# Tuning a minibinder against a bacterial sulfotransferase

The target is a sulfotransferase, possibly just one domain of it, from a Verrucomicrobiota bacterium. The site is a mostly helical surface with short stretches of strand and loop, and the binder is a helical miniprotein of 66 residues.

Target sequence: MVSAIEPREMKVSIQTLPFDQRACFIAGQAKSGTTLMVALLDNHPELLVLPEETAYFPTVLTKYGPRGRRAQFDYITQQSLSNVLFGSRCKWGKRDYSNFPTGRFYELFEQAAFDPTNAQKDLLVLMVEAYAATLGRSLENVRRWVEKTPANRNYISSIFSRFPQAKLLVMMRDPRAILAAQIALEKTRRRGRFSVYYVVAHWRVAAKLARRVLNGELSGLVVPYEQLVGEPAMSMEKVCAYLEITLIPRPF

Starting binder: GLQRVLFDFLVIYASSDSEETIRYAIRVVQAMGLKAPDFDPARLLALPTARERRAYVERTARPADD

A model of the two together, with the target as the first chain:
Amino acid sequence: MVSAIEPREMKVSIQTLPFDQRACFIAGQAKSGTTLMVALLDNHPELLVLPEETAYFPTVLTKYGPRGRRAQFDYITQQSLSNVLFGSRCKWGKRDYSNFPTGRFYELFEQAAFDPTNAQKDLLVLMVEAYAATLGRSLENVRRWVEKTPANRNYISSIFSRFPQAKLLVMMRDPRAILAAQIALEKTRRRGRFSVYYVVAHWRVAAKLARRVLNGELSGLVVPYEQLVGEPAMSMEKVCAYLEITLIPRPF
Amino acid sequence: GLQRVLFDFLVIYASSDSEETIRYAIRVVQAMGLKAPDFDPARLLALPTARERRAYVERTARPADD
């Protein structure tokens, strides 16, 4: 008796994907709703959502990749524009990490990063696994892990090269509203530089990405910010369906 | 240029399955001066699928030059 293909293996279900391939990346422009999407997903029991931007593709891999794993690890744990990843407070966040066991996280992450059995795994994956372990989350109960760095919009080829089974959420927003939000942000920060040209340039990159998704050239889901805020139930039904996670009913 | 931004915005938002989102995008591009004499908002809103709406915007609102 010969069975050519088992139906479960043929479908490549989330249950059969190795953990590193259960990624969901959120991309878009700053102020296009990427943080709101993270907040909405963070409560879902089937997801593990990283609470901070990792800048894995735009910085860890591009600047420190050629220098090897130690340099990448040292950048992640000792230096960043946001001071300390998973530290007591990031420079843009209001999140209070005072009750998070940061020392345990760094211990687990370092142990995994330099374990020879993990030499071929991306540090991003080892970071997510260490985060799960620190929270006491079983990886078998995580159908997707979520990373958000808006600049992911510039690294789509690298993302899918390393994570061919990843899901991609592309946030879009009215460029006038993005400009207004960026102006308001720059007024509250001394380091931010106001530049209409960069806001428009970044918007055009995100729009190109969104059009590739809509034209079927790239797998992903485009989420307009205005629809997300105006029709959140409908928007999250589509997001949950795309991520292949259960829809959590909400009372009205 | 501006016309390319308005066109791309409209293409993307016309692909929404939310009529309110499509109407919002129409208001934005009209207020910002989209130059598309062949584009008719009522025609766009009458098209039932995202593919048809996207194709209509592509045909009627694509800028001649940037």

Residues numbered above 66 belong to the target, and all changes are in the binder. Every structure and every shift in binding here comes from computation, with no measurement to confirm it. Each mutant is built on, and compared with, the current lead, initially the starting binder.

## 1. I12L + S18N + V28H

I12, in helix 1, nestles among the target's M172, A207, A210, R211 and L214. Loop residue S18 touches Q227 and hydrogen-bonds to E231, while V28 in helix 2 rests on D174 and R176.

Predicted affinity is much lower, and no reliable binding pose emerges. With three contact points altered, the cause cannot be singled out.

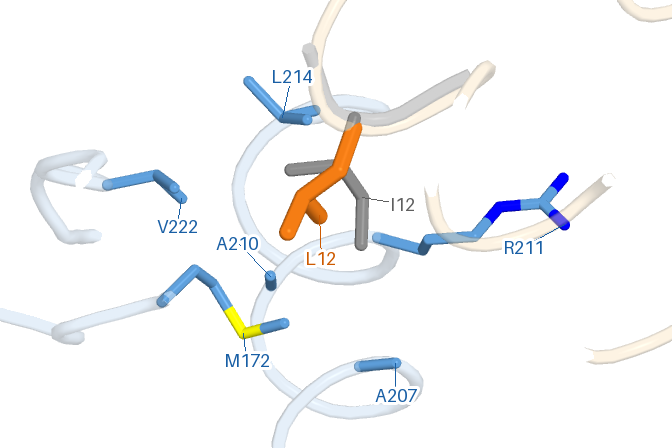
I12L laid onto the starting pose near M172, A207, A210, R211 and L214, with the old side chain gray, the new one orange and target residues blue. Throughout, dashed lines are the polar contacts of just the one model drawn; only those that persist from model to model count as bonds in the text.

## 2. R54K + E58R

Both positions sit in helix 4. R54 leans on the target's L214 and hydrogen-bonds to its backbone, and E58 forms a salt bridge with R211.

This pair has much lower predicted affinity and no dependable pose. Swapping the acidic partner of R211 for another positive charge is a plausible cause.

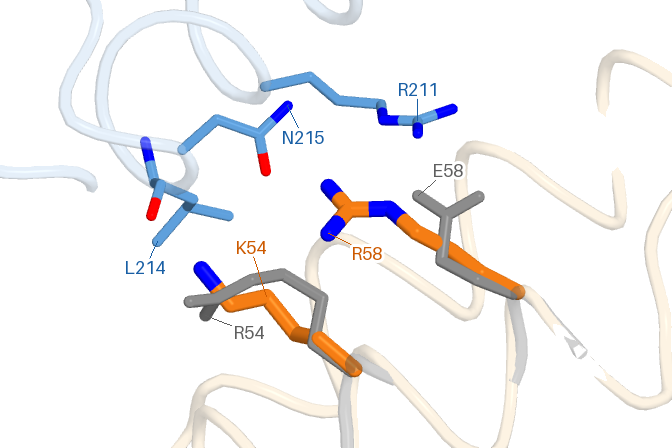
R54K + E58R laid onto the starting pose beside target R211, L214 and N215.

## 3. I12L + T21V

I12 occupies the largely hydrophobic patch around target A207 and A210. T21, in helix 2, lies against P224 and Q227.

Predicted affinity is far lower, again without a credible pose. Conservative swaps can still matter: leucine branches at a different carbon from isoleucine, and valine lacks threonine's hydroxyl.

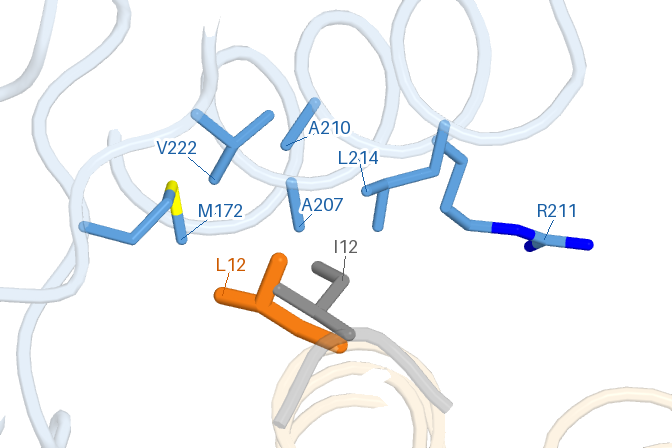
I12L among target M172, A207, A210, R211 and L214.

## 4. T21Q

Here T21, the neighbor of target P224 and Q227, changes alone.

The result is much lower predicted affinity. Q21 touches E226 and Q227 but leaves P224. Nearby, the binder's Y13 loses its hydrogen bond to the M172 backbone, and S18 stops packing against Q227. The longer side chain probably fits poorly and unsettles its neighbors.

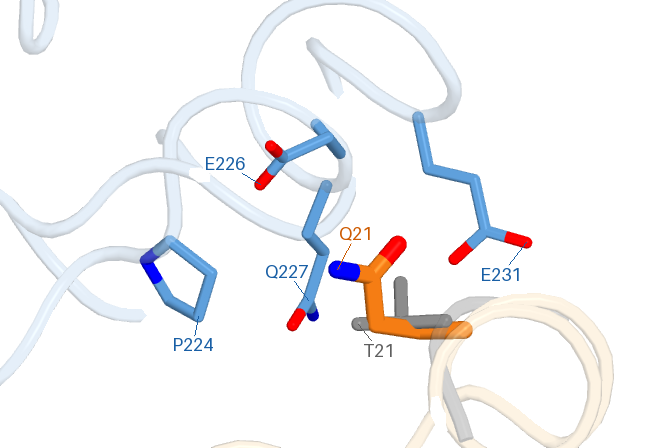
T21Q with target P224, E226, Q227 and E231.

## 5. V11W + I12W

In helix 1, V11 rests against the target's R211, and I12 sits in the adjoining hydrophobic patch.

With two tryptophans, predicted affinity is far lower and the binder finds no convincing pose. The rings may be too bulky for this closely packed face.

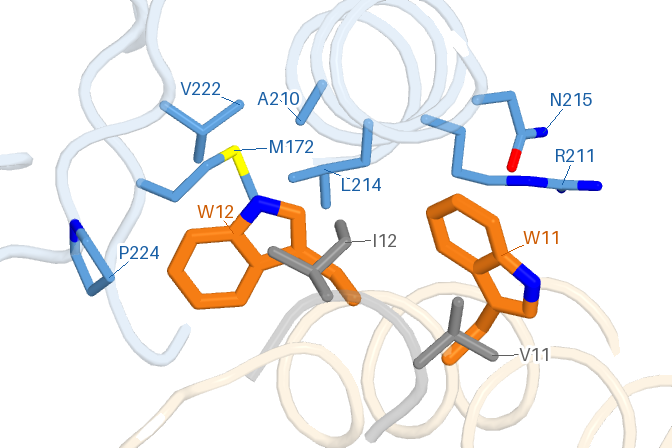
V11W + I12W near target M172, A210, R211 and L214.

## 6. R4E + V11L + R51E

R4, early in helix 1, lies close to the similarly charged target R211, which V11 touches. R51 in helix 4 has no lasting target contact.

Predicted affinity is higher, and this mutant becomes the current lead. E4 forms a salt bridge with R204, L11 keeps the R211 contact, and E51 stays off the interface. Trading repulsion for attraction is a likely explanation, though the three changes share the credit.

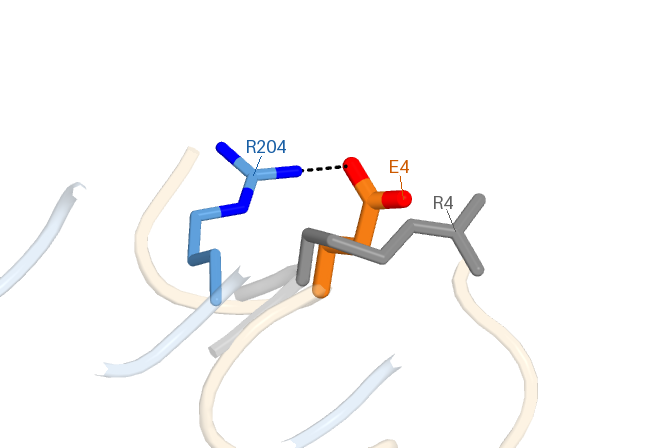
R4E beside target R204.

## 7. E4K + V5Y + T21I

E4 pairs with the target's R204, V5 lies against W203 and R204, and T21 meets P224 and Q227.

The trio gives much lower predicted affinity and no trustworthy pose. The reversed charge could be responsible, as could extra bulk at either packing position.

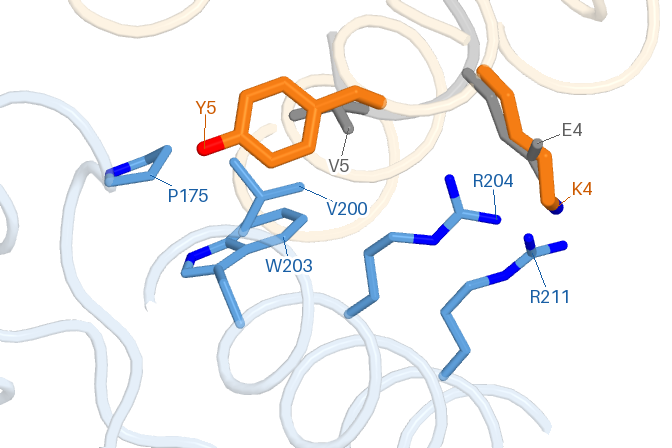
E4K + V5Y near target W203, R204 and R211.

## 8. M32K + R54Q

M32 in helix 2 rests on the target's R176. R54 contacts L214 and hydrogen-bonds to its backbone.

Predicted affinity is essentially unchanged, so the current lead stays. K32 and Q54 only graze their former partners, and binder V28 loses D174 while S18 picks up M234. Neither original side chain seems essential.

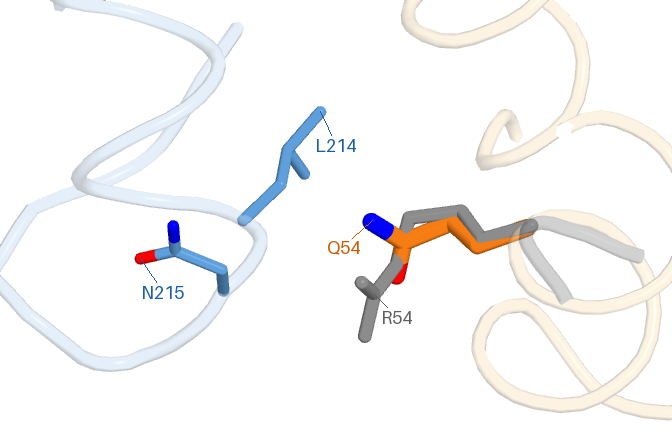
R54Q beside target L214 and N215.

## 9. E4K

This mutant changes only E4, the salt-bridge partner of target R204.

Predicted affinity comes out much lower. The bridge is gone, and K4 sits near the positive R211, as R4 did. This isolates position 4 and suggests that the neighboring target arginines favor an acid over a base.

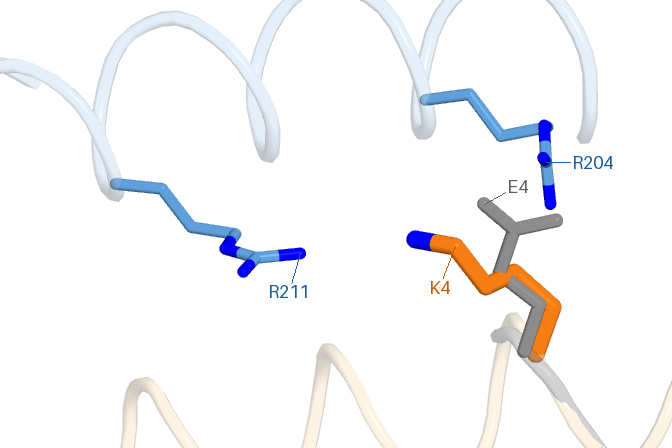
E4K with target R204 and R211.

## 10. L11A + T21V + E58L

L11 packs against the target's R211 and E58 pairs with its charge, while T21 touches P224 and Q227.

For this combination, predicted affinity is far lower. A11 makes no lasting contact, L58 only brushes R211, and V21 keeps Q227 but loses P224. Binder V28 also slips off D174. Depriving R211 of two partners probably hurts, but T21V may contribute too.

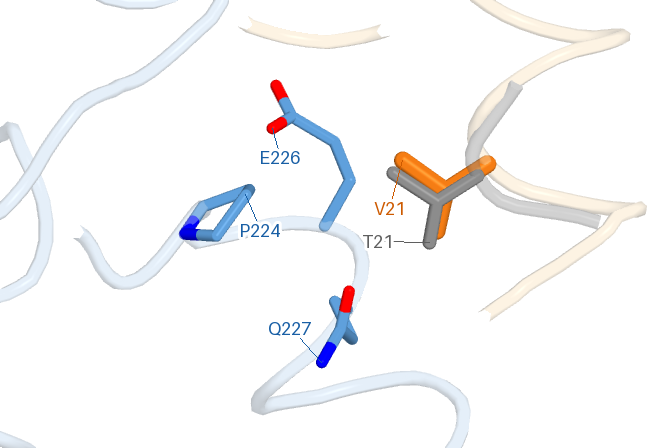
T21V near target P224, E226 and Q227.

## 11. E20R

E20, in helix 2, sits near another negative charge, the target's E231.

Reversing it gives higher predicted affinity and a new current lead. R20 hydrogen-bonds to the backbone of G230. The gain likely reflects both the relieved repulsion and arginine's long reach to that backbone.

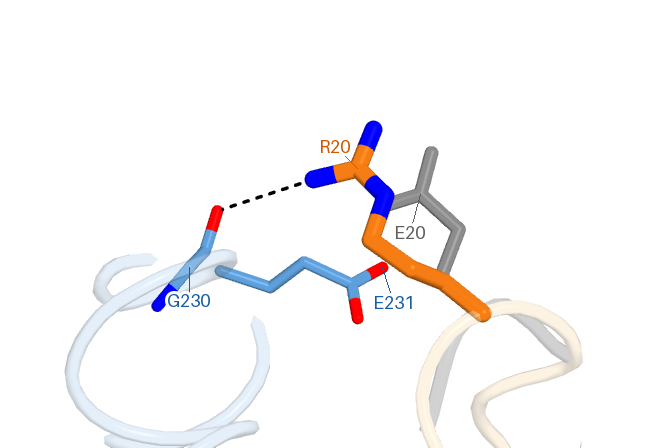
E20R beside target G230 and E231.

## 12. Y13W + S18D

Y13 in helix 1 packs against target P224 and E226, and hydrogen-bonds to E226 and the M172 backbone. S18 touches Q227 and hydrogen-bonds to E231.

Predicted affinity is much lower, with no reliable pose. Tryptophan lacks tyrosine's hydroxyl and aspartate would bring negative charge toward E231, so either could be at fault.

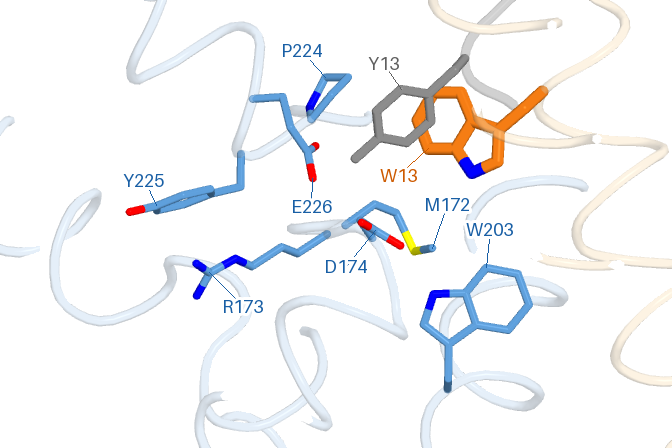
Y13W among target M172, D174, W203, P224 and E226.

## 13. S18H + R20K

S18 contacts the target's Q227 and E231, and R20 reaches the G230 backbone.

This time predicted affinity is lower. H18 packs against Q227 and M234 without the E231 hydrogen bond, and K20 has no stable contact. Binder D17 loses its hydrogen bond to Q227, though V5 gains P175. The added packing apparently fails to repay the lost polar contacts.

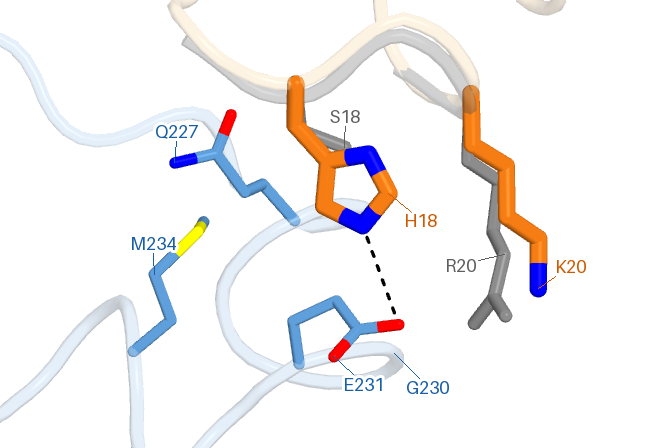
S18H + R20K with target Q227, G230, E231 and M234.

## 14. R62K

R62, in the loop after helix 4, lies near the positive target R211.

Predicted affinity stays about the same, and the change is not kept. K62 makes no persistent contact and is still positive, which may explain the lack of effect.

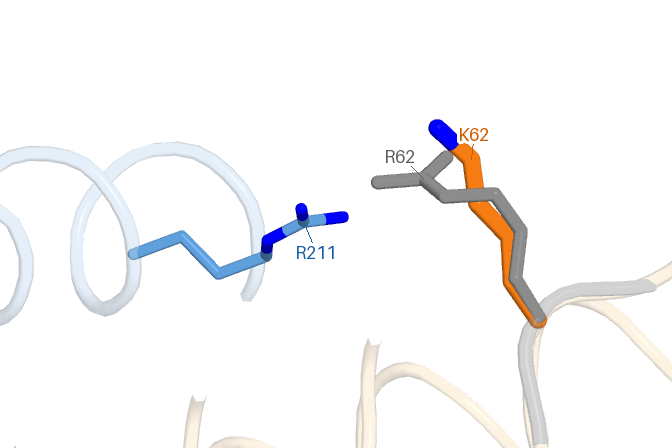
R62K near target R211.

## 15. A31E + M32E

In helix 2, A31 has no regular target contact, while M32 lies against the target's R176.

Predicted affinity is higher, and both changes join the current lead. E31 and E32 each form a salt bridge with R176, and E32 retains the packing. Two acids probably suit this arginine better than neutral side chains, though their separate contributions are unknown.

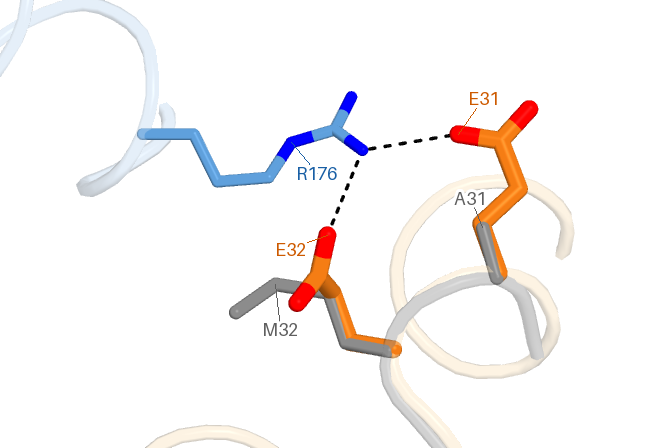
A31E + M32E beside target R176.

## What this target wants

The best design is mutant 15, which carries R4E + V11L + E20R + A31E + M32E + R51E. Its predicted affinity is much higher than the starting binder's, and its interface is modelled with confidence.

Final binder: GLQEVLFDFLLIYASSDSERTIRYAIRVVQEEGLKAPDFDPARLLALPTAEERRAYVERTARPADD

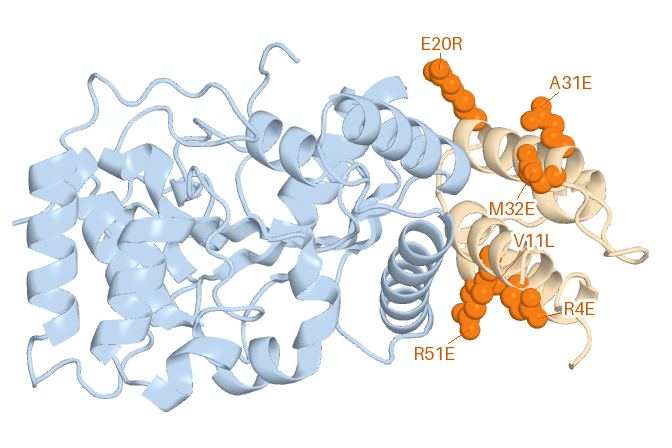
The final complex, with the target pale blue, the binder pale orange and side chains that differ from the start as orange spheres.

The predictions favor keeping the hydrophobic face of helix 1: binder V5 and F9 on target W203, L11 on R211, and I12 in the patch around A207 and A210. Y13 supplies a ring and a hydrogen-bonding hydroxyl, and Y24 does likewise at target D174. Small polar side chains, S18 and T21, suit the region around target Q227. Every mutant altering position 12, 13, 18 or 21 has lower predicted affinity, though only T21Q is tested alone.

The predicted gains all involve matching local charge. Acids are favored at binder positions 31 and 32 for target R176, and D8, E58 and D17 retain salt bridges to R211 or K238. Position 4 also favors an acid, although its bridge to R204 does not persist in the final model. Near target G230 and E231, position 20 favors arginine, while positions 54 and 62 look more forgiving.

The predictions argue against positive charge at position 4 and, less directly, against losing the acid at 58 or adding bulk to the closely packed center.